# Nanobody Mutations at a Ribosomal Protein Surface: A Worked Example

The target is the large ribosomal subunit protein uL18 from Lactobacillus delbrueckii subsp. bulgaricus, possibly a single domain of it. In bacteria, uL18 binds 5S ribosomal RNA. The binder is a nanobody of 122 residues, and both chains are numbered sequentially from the first residue shown, not by an antibody scheme.

Target sequence: MISKPDKNKLRLKRHRRVRGKISGTAERPRLSVFRSNTNIYAQLIDDVAGVTLASASTLDKSVSKDATKVEQAQAVGKAIAEAGKAKGITEVVFDRGGYIYHGRVKALADAARENGLEF

Starting binder sequence: QVQLQESGGGLVQAGGSLRLSCAASGSISSNLADGWYRQAPGKEREFVATIDDDGSLDYADSVKGRFTISRDNAKNTVYLQMNSLKPEDTAVYYCAVLAVDPENPSLYTAYWGQGTQVTVSS

This is the structural model for those sequences.
């Protein structure tokens, strides 16, 4: 028996645009990373509700501008883990955002794990 | 809600150029960074370029020297100038905008466009 496609194409398109590659929930949010030359940003996202639950970045005053970019990424990883834990979040789905798991992205993720996020 | 619309994609021969545009509609509380990403068939999305609110630029190694990201703040538009295109650049290109969350100013929100197809023939 051949299963017919879902007739609601609009919902499928909207879901794909919201979801991107990986999807998070309130109980297991998506840890999303956005990296630029001078900054790195992390978010915990509930894709079902369409909201950001927590965020941290190198723009935060607690992150030393005198540190190396890798050390700053580690601080952001610690900060996003602490922000997640303050909201009762321990499990996440890591979304490396189209970046190779290396350098600042790896440093952020490793620090997030070391500070209590599970992924 | 902010919506992003990419344009400027299409079919081009190797060695050619294209300029992608990404226009944001609606209010953006505070734009923090803009980016371009791409996804080839059967592959994961990959980073291409970013521009911070202070003008700092970053590029993937595979596009350095060939691609240029820029932003026109008055038009809420980010651009990707793509020169010396190669067949390996064939992908759907997505723009992204990172901004302060309008409902919670202590948070950041990323907006993603729908993508525009770029096809580079040999």
């Amino acid at each position: 028996m051949i299963s017919k496609p879902d007739k609601n194409k609009l919902r499928l398109k909207r879901h794909r645009r919201v979801r991107g590659k990986i999807s998070g929930t309130a109980e297991r949010p998506r840890l999303s990373v956005f990296r630029s030359n001078t900054n790195i940003y992390a978010q915990l996202i509930d894709d079902v509700a369409g909201v950001t639950l927590a965020s941290a970045s190198t723009l935060d005053k607690s992150v030393s501008k005198d540190a190396t970019k890798v050390e700053q990424a580690q601080a952001v990883g610690k900060a996003i883990a602490e922000a997640g834990k303050a909201k009762g979040i321990t499990e996440v789905v890591f979304d490396r955002g189209g970046y190779i798991y290396h350098g600042r992205v790896k440093a952020l993720a490793d620090a997030a794990r070391e500070n209590g996020l599970e992924f | 809600q902010v919506q992003l619309q990419e344009s400027g994609g299409g079919l081009v021969q190797a060695g050619g150029s294209l300029r992608l545009s990404c226009a944001a509609s609606g209010s953006i509380s505070s734009n923090l960074a803009d980016g371009w990403y791409r996804q080839a068939p059967g592959k994961e999305r990959e980073f291409v370029a970013t521009i911070d609110d202070d003008g700092s630029l970053d590029y993937a190694d595979s596009v350095k020297g060939r691609f240029t990201i820029s932003r026109d703040n008055a038009k809420n538009t980010v651009y990707l100038q793509m020169n010396s295109l190669k067949p390996e650049d064939t992908a759907v290109y997505y723009c992204a905008v990172l901004a302060v969350d309008p409902e919670n100013p202590s948070l950041y929100t990323a907006y993603w466009g729908q993508g525009t197809q770029v096809t580079v023939s040999s």

The site on the target combines strands and loops. F34, R35, Y41 to Q43, T52 to S57 and D95 lie in strands; R19, S36 to N39, L59, D60 and R96 to Y99 lie in loops. It therefore offers exposed aromatic rings, a polar loop and several charges. Structures and outcomes alike are computed, not measured: they rest on a model's judgement of the interface.

In the starting model, binder residues L32, A33 and Y37 meet the target's aromatic residues, while CDR2 lies over the S36 to N39 loop. In CDR3, L107 and Y108 cover the strand from T52 to S57.

Trial 1. The mutations are D101S and Y108R, both in CDR3. D101 has no steady contact with the target. Y108 packs against target residues Y41, S55, A56 and S57, hydrogen-bonds to S57 and D60, and makes backbone hydrogen bonds to Q43, T52 and S55. Y108R with D101S is likely a setback, and the best design so far is kept. The model gives no reliable placement for either new residue. Exchanging an aromatic ring for a charged chain may cost packing, but the two mutations cannot be separated here.

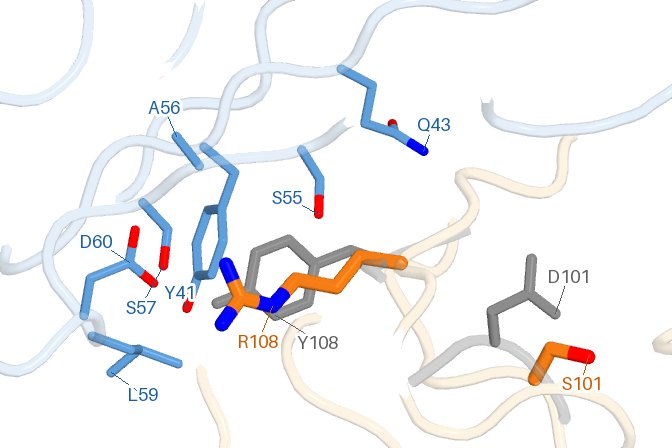
Close-up of Y108R and D101S, with the old side chains gray, the new ones orange and target residues including Y41, Q43, S57 and D60 blue. Dashes in these pictures mark polar contacts in a single prediction; only those that persist from model to model count as bonds in the text.

Trial 2. N104D and Y108L are made together in CDR3. N104 has no steady target contact; Y108 has the packing and hydrogen bonds described above. Once N104D and Y108L are in the sequence, affinity is predicted to be lower, so neither is carried forward. The new side chains are not placed with confidence. Leucine lacks tyrosine's ring and hydroxyl, which may matter, though N104D could also contribute.

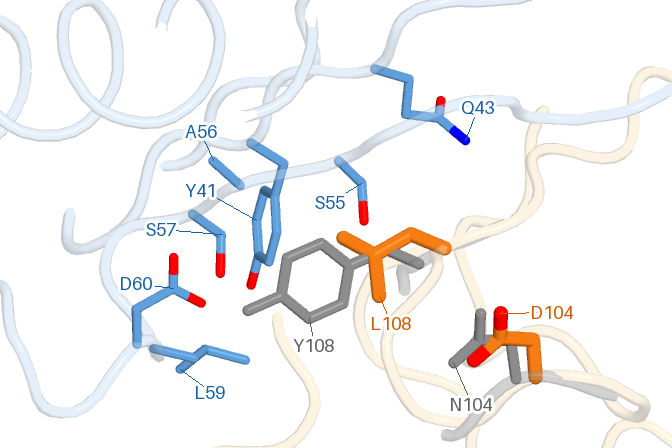
Close-up of Y108L and N104D beside target residues including Y41, Q43, S57 and D60.

Trial 3. L107F changes one CDR3 residue. L107 packs against T52 and A54 on a target strand. The modelled interface for L107F is likely much worse than that of the best design so far, which stays in place. F107 has no trustworthy pose, so its contacts cannot be read. One plausible reason is size: the larger aromatic ring may not fit where leucine does.

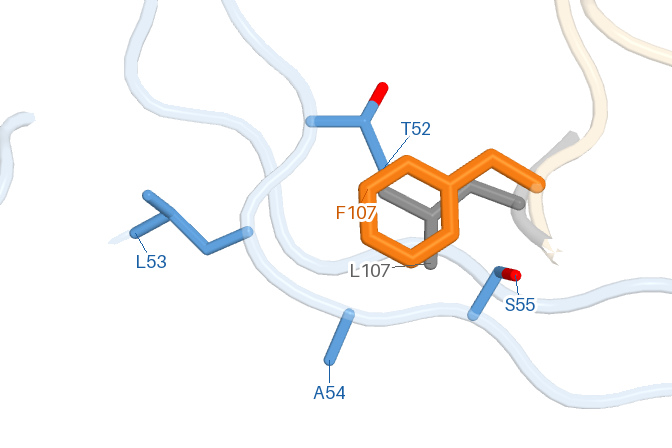
Close-up of L107F beside target residues T52, L53, A54 and S55.

Trial 4. L57T and D58L are neighbors in CDR2. L57 makes only marginal contact with N37. D58 forms a salt bridge with the target's R35 and packs against S36 and N37. L57T with D58L, binding outlook: likely positive. This pair becomes the best design so far. T57 still only grazes N37, and L58 keeps the packing on S36 and N37 without the salt bridge. The nonpolar side chain may suit this contact better than the charge did, but the pair is not split, so neither mutation earns sole credit.

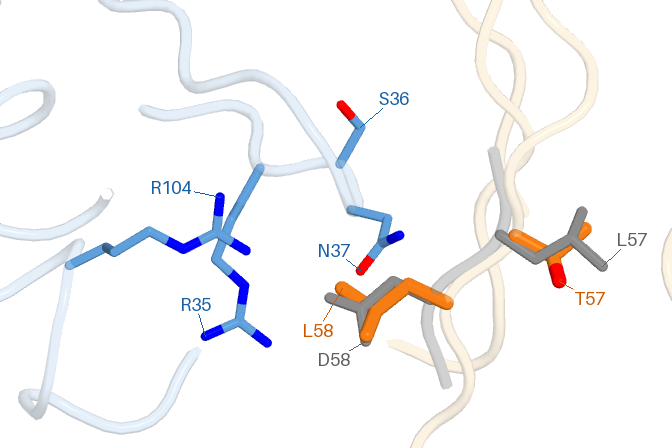
Close-up of D58L and L57T beside target residues R35, S36, N37 and R104.

Trial 5. Y108L is now tried alone, on the design carrying T57 and L58. Y108 still packs against Y41, S55, A56 and S57 and hydrogen-bonds to S57 and D60, with backbone hydrogen bonds to Q43 and S55. Binding-wise, the Y108L variant is predicted to be greatly impaired, and it is set aside. L108 cannot be placed with confidence. With no second mutation to blame, the loss of the aromatic, hydrogen-bonding side chain is the likely cause.

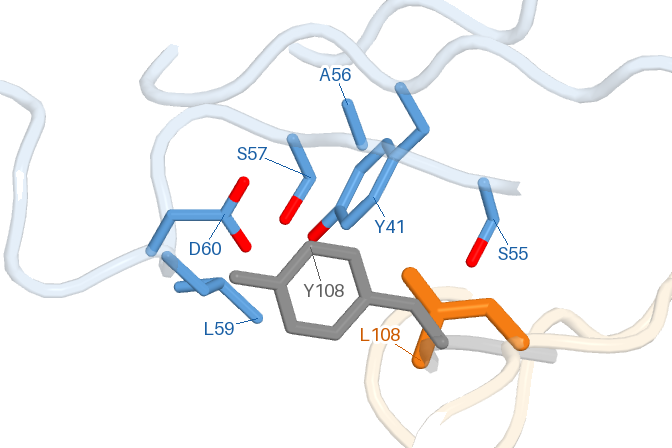
Close-up of Y108L beside target residues Y41, S55, A56, S57, L59 and D60.

Trial 6. L58V trims the CDR2 leucine that packs against S36 and N37. Carrying L58V, the binder is expected to bind worse than the best design so far, and L58 is retained. V58 reaches only N37, and the nearby T50 also loses its packing on S36. The shorter side chain probably covers less of the target's loop.

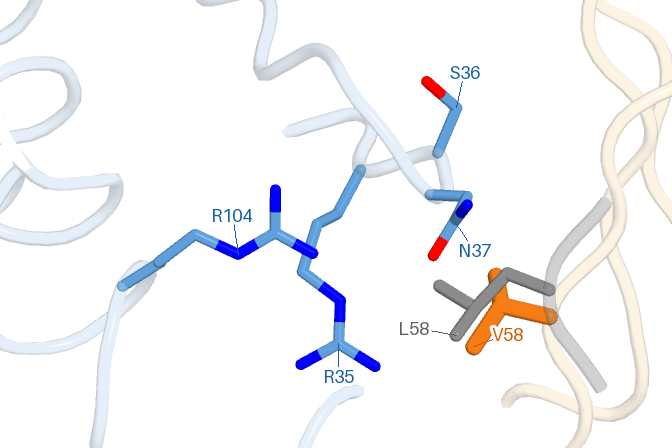
Close-up of L58V beside target residues R35, S36, N37 and R104.

Trial 7. A33V enlarges a small CDR1 residue that packs against the target's F34. A33V is likely a large improvement, and it is carried forward as part of the new best design so far. V33 packs on S36 and Y41 instead. Elsewhere, Y108 gains packing on Q43 and W112 on F34, while T50 loses its packing on F34, D52 a hydrogen bond to the backbone of T38, and Y108 its hydrogen bond to D60. The extra nonpolar bulk probably fills the interface better, outweighing those losses.

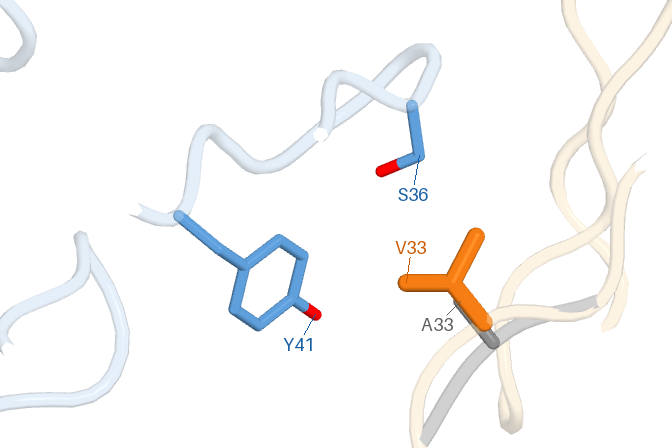
Close-up of A33V beside target residues S36 and Y41, with the old binder laid onto the new pose.

Trial 8. Y108L is repeated, now with V33 present. Y108 packs against Y41, Q43, S55, A56 and S57, hydrogen-bonds to S57, and makes backbone hydrogen bonds to Q43, T52 and S55. Once Y108L is in the sequence, affinity is predicted to be much lower, so Y108 stays. This time the leucine is placed, but it packs only on Y41 and Q43, and the binder's pose shifts. Leucine seems unable to replace tyrosine's combination of ring and polar group.

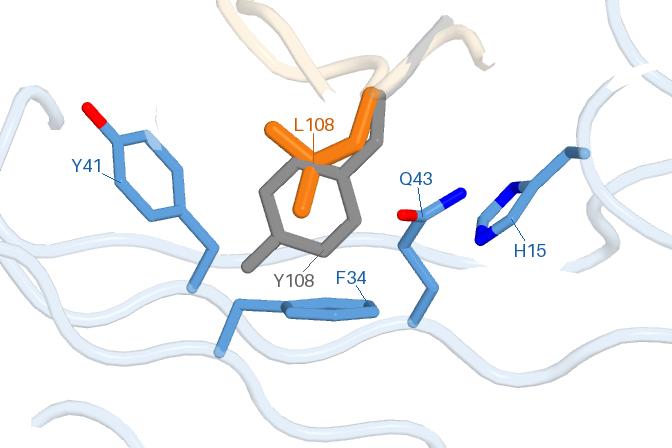
Close-up of Y108L beside target residues H15, F34, Y41 and Q43, with the old binder laid onto the new pose.

Trial 9. L32I in CDR1 is paired with Y108E in CDR3. L32 packs against Y41, and Y108 makes the broad set of contacts just described. The modelled interface for L32I with Y108E is likely much worse than that of the best design so far, which is unchanged. Neither new residue has a dependable position. Glutamate brings charge in place of an aromatic ring, a probable handicap, but the share due to L32I is unknown.

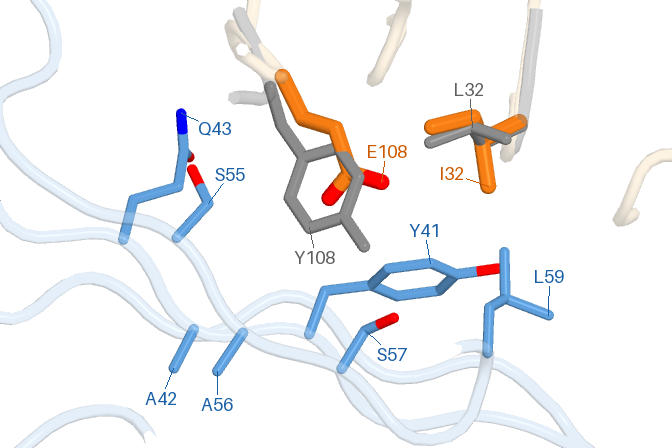
Close-up of Y108E and L32I beside target residues including Y41, Q43, S55 and S57.

Trial 10. T50W and D52S both fall in CDR2. T50 hydrogen-bonds to the backbone of R35, and D52 hydrogen-bonds to S36 and T38. T50W with D52S, binding outlook: likely strongly negative. Both original residues remain. The model is unsure where W50 and S52 sit. Tryptophan is far bulkier than threonine and may crowd the site, though the loss of D52's charge is an equally open explanation.

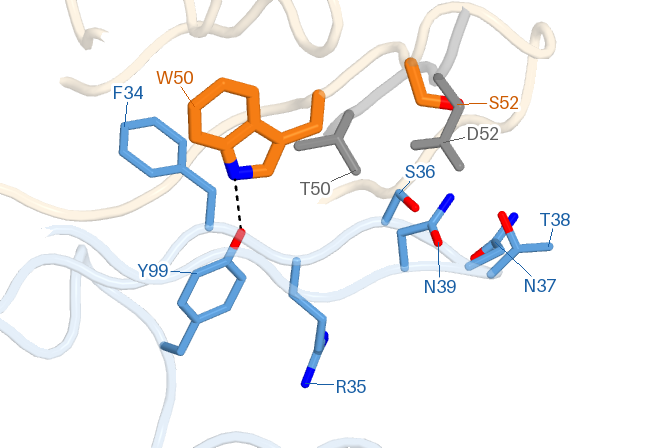
Close-up of T50W and D52S beside target residues including F34, R35, S36 and T38.

Trial 11. S56F replaces a small CDR2 serine that hydrogen-bonds to N37. Binding-wise, the S56F variant is predicted to be severely impaired, and S56 is kept. F56 packs on T38 but no longer bonds to N37. A large nonpolar ring is probably a poor exchange for a small polar group beside this polar loop.

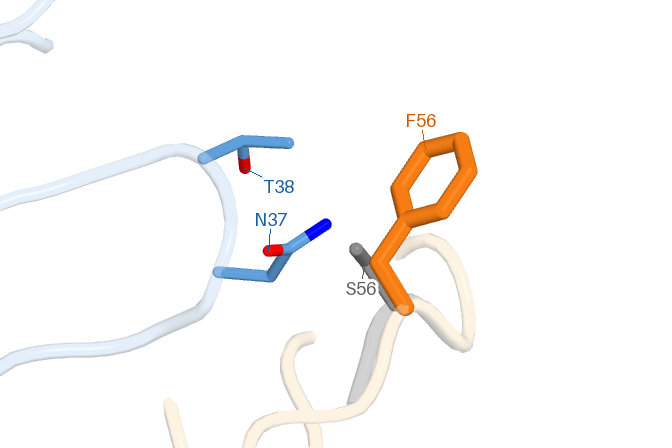
Close-up of S56F beside target residues N37 and T38.

Trial 12. D52G and D54L alter two CDR2 aspartates. D52 hydrogen-bonds to S36 and T38; D54 has no steady target contact. Carrying D52G and D54L, the binder is expected to bind far worse than the best design so far, so both are dropped. Neither replacement is confidently placed. Glycine has no side chain with which to keep D52's hydrogen bonds, a likely factor, but D54L may add to the loss.

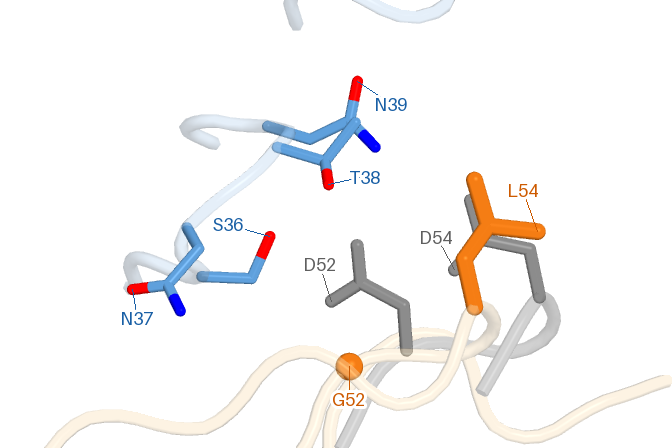
Close-up of D52G and D54L beside target residues S36, N37, T38 and N39.

Trial 13. D52Y tests position 52 alone, where D52 hydrogen-bonds to S36 and T38. D52Y is likely a severe setback, and D52 remains. The modelled position of Y52 is too uncertain to interpret. Tyrosine is polar but bulky and uncharged, so either the added size or the lost charge could be responsible.

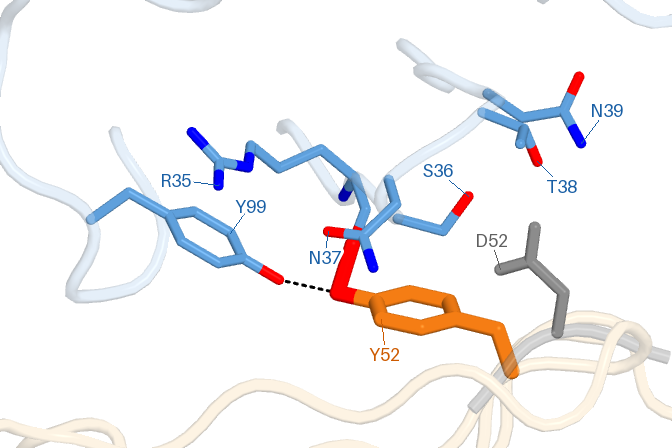
Close-up of D52Y beside target residues including S36, N37, T38 and Y99.

Trial 14. T50S in CDR2 accompanies L107Y in CDR3. T50 hydrogen-bonds to the backbone of R35, while L107 packs against T52 and A54. Once T50S and L107Y are in the sequence, affinity is predicted to be lower, and neither is adopted. Y107 actually gains contacts: packing on L53 and hydrogen bonds to K87 and the backbone of L53. But S50 touches R35, S36 and N37 only lightly, and Y108 loses its backbone hydrogen bond to S55 and its packing on A56. The new contacts perhaps come at the expense of better ones nearby.

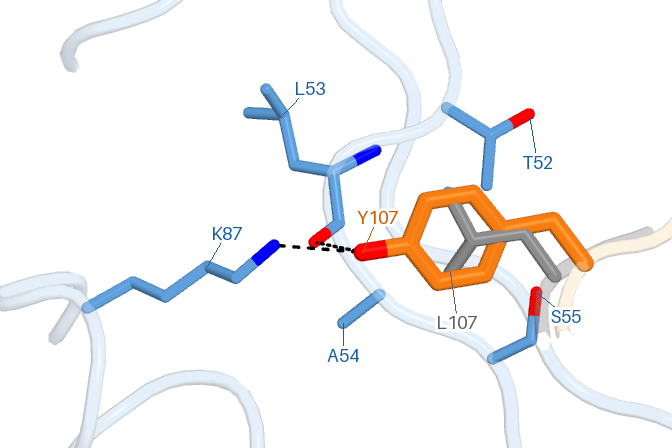
Close-up of L107Y beside target residues T52, L53, A54, S55 and K87.

Trial 15. D52H and D54S again change both CDR2 aspartates. D52 hydrogen-bonds to S36 and T38, and D54 has no steady contact. The modelled interface for D52H with D54S is likely much worse than that of the best design so far, which is retained. No reliable pose emerges for H52 or S54. Removing the negative charge at position 52 may again be costly, although the pair leaves D54S's part unresolved.

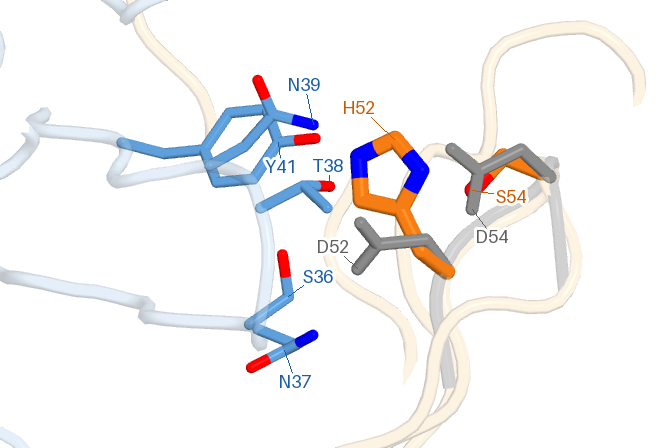
Close-up of D52H and D54S beside target residues S36, N37, T38, N39 and Y41.

Trial 16. D54K reverses the charge of a CDR2 residue that has no steady target contact. D54K binding outlook: likely positive. It joins the best design so far. K54 makes no steady contact either; the only recorded gain is that D52 now packs on S36. These contacts do not really explain the improvement.

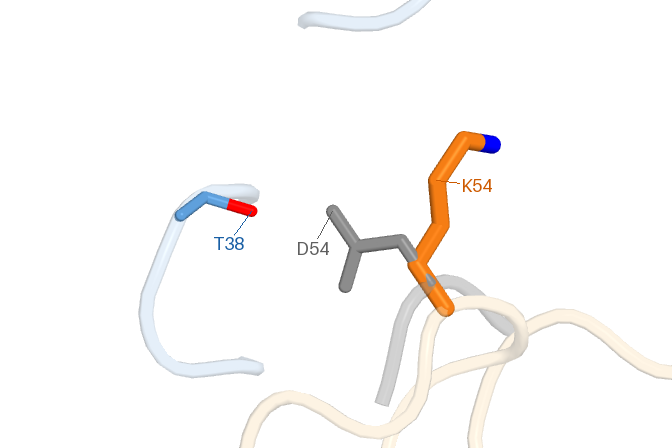
Close-up of D54K beside target residue T38.

Trial 17. A96V and L107H are both in CDR3. A96 makes slight contact with F34, and L107 packs against T52 and A54. Binding-wise, the variant with A96V and L107H is predicted to be greatly impaired, and it is not carried forward. V96 packs on F34, while H107 packs on T52, L53 and A54 and hydrogen-bonds to the backbone of T52. V33 gains packing on S36, but Y37 loses Y99 and D52 loses S36. Added local contacts do not offset the predicted loss, whose source within the pair is unclear.

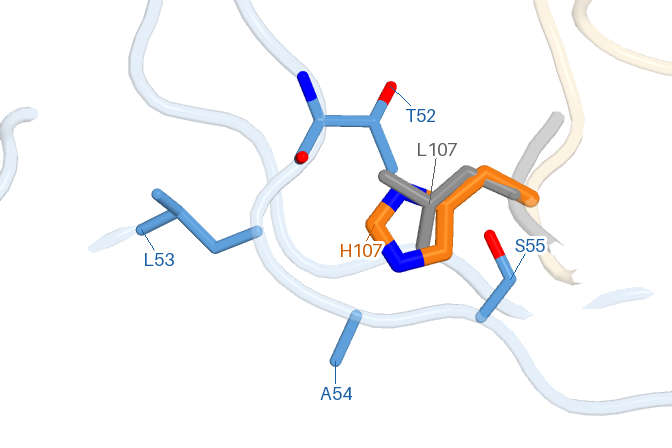
Close-up of L107H beside target residues T52, L53, A54 and S55.

The overall best is therefore the design from trial 16, carrying A33V, L57T, D58L and D54K. It is predicted to bind far better than the starting design, with a confidently modelled interface.

Final binder sequence: QVQLQESGGGLVQAGGSLRLSCAASGSISSNLVDGWYRQAPGKEREFVATIDDKGSTLYADSVKGRFTISRDNAKNTVYLQMNSLKPEDTAVYYCAVLAVDPENPSLYTAYWGQGTQVTVSS

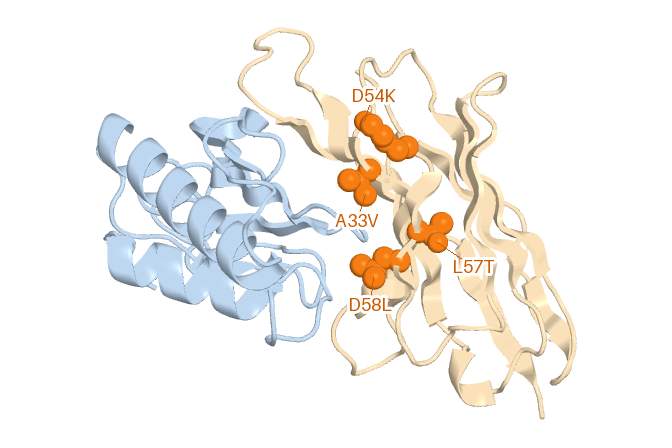
The whole final complex, with the target pale blue, the binder pale orange and the side chains that differ from the start shown as orange spheres.

What this target wants, as far as the predictions go, is a binder that matches each patch of its surface. Position 108 carries much of the interface and favors tyrosine: leucine alone fails twice, and arginine and glutamate fare badly in pairs. Position 107 favors leucine, which suits T52 and A54; phenylalanine alone is much worse, while tyrosine and histidine lose only in combinations. Extra contacts there are no guarantee of better binding.

Over the S36 to N39 loop, the predictions favor aspartate at 52 and a small polar serine at 56. Tyrosine at 52 and phenylalanine at 56 each do badly alone. Threonine at 50 is best left in place, though its replacements were tested only in pairs. Leucine at 58 is favored over valine, and its advantage over aspartate is known only together with L57T. Valine at 33 is preferred to alanine beside Y41. Lysine at 54 helps for reasons the contacts leave open.

Framework residues Y37, E44, R45 and F47 also support the final model, through F34 and Y99, R96, D95, and G98 and Y99 respectively; none was mutated, so their importance is untested. The predictions advise against giving up the tyrosine at 108, losing the aspartate at 52, or forcing bulk into positions 56 and 107.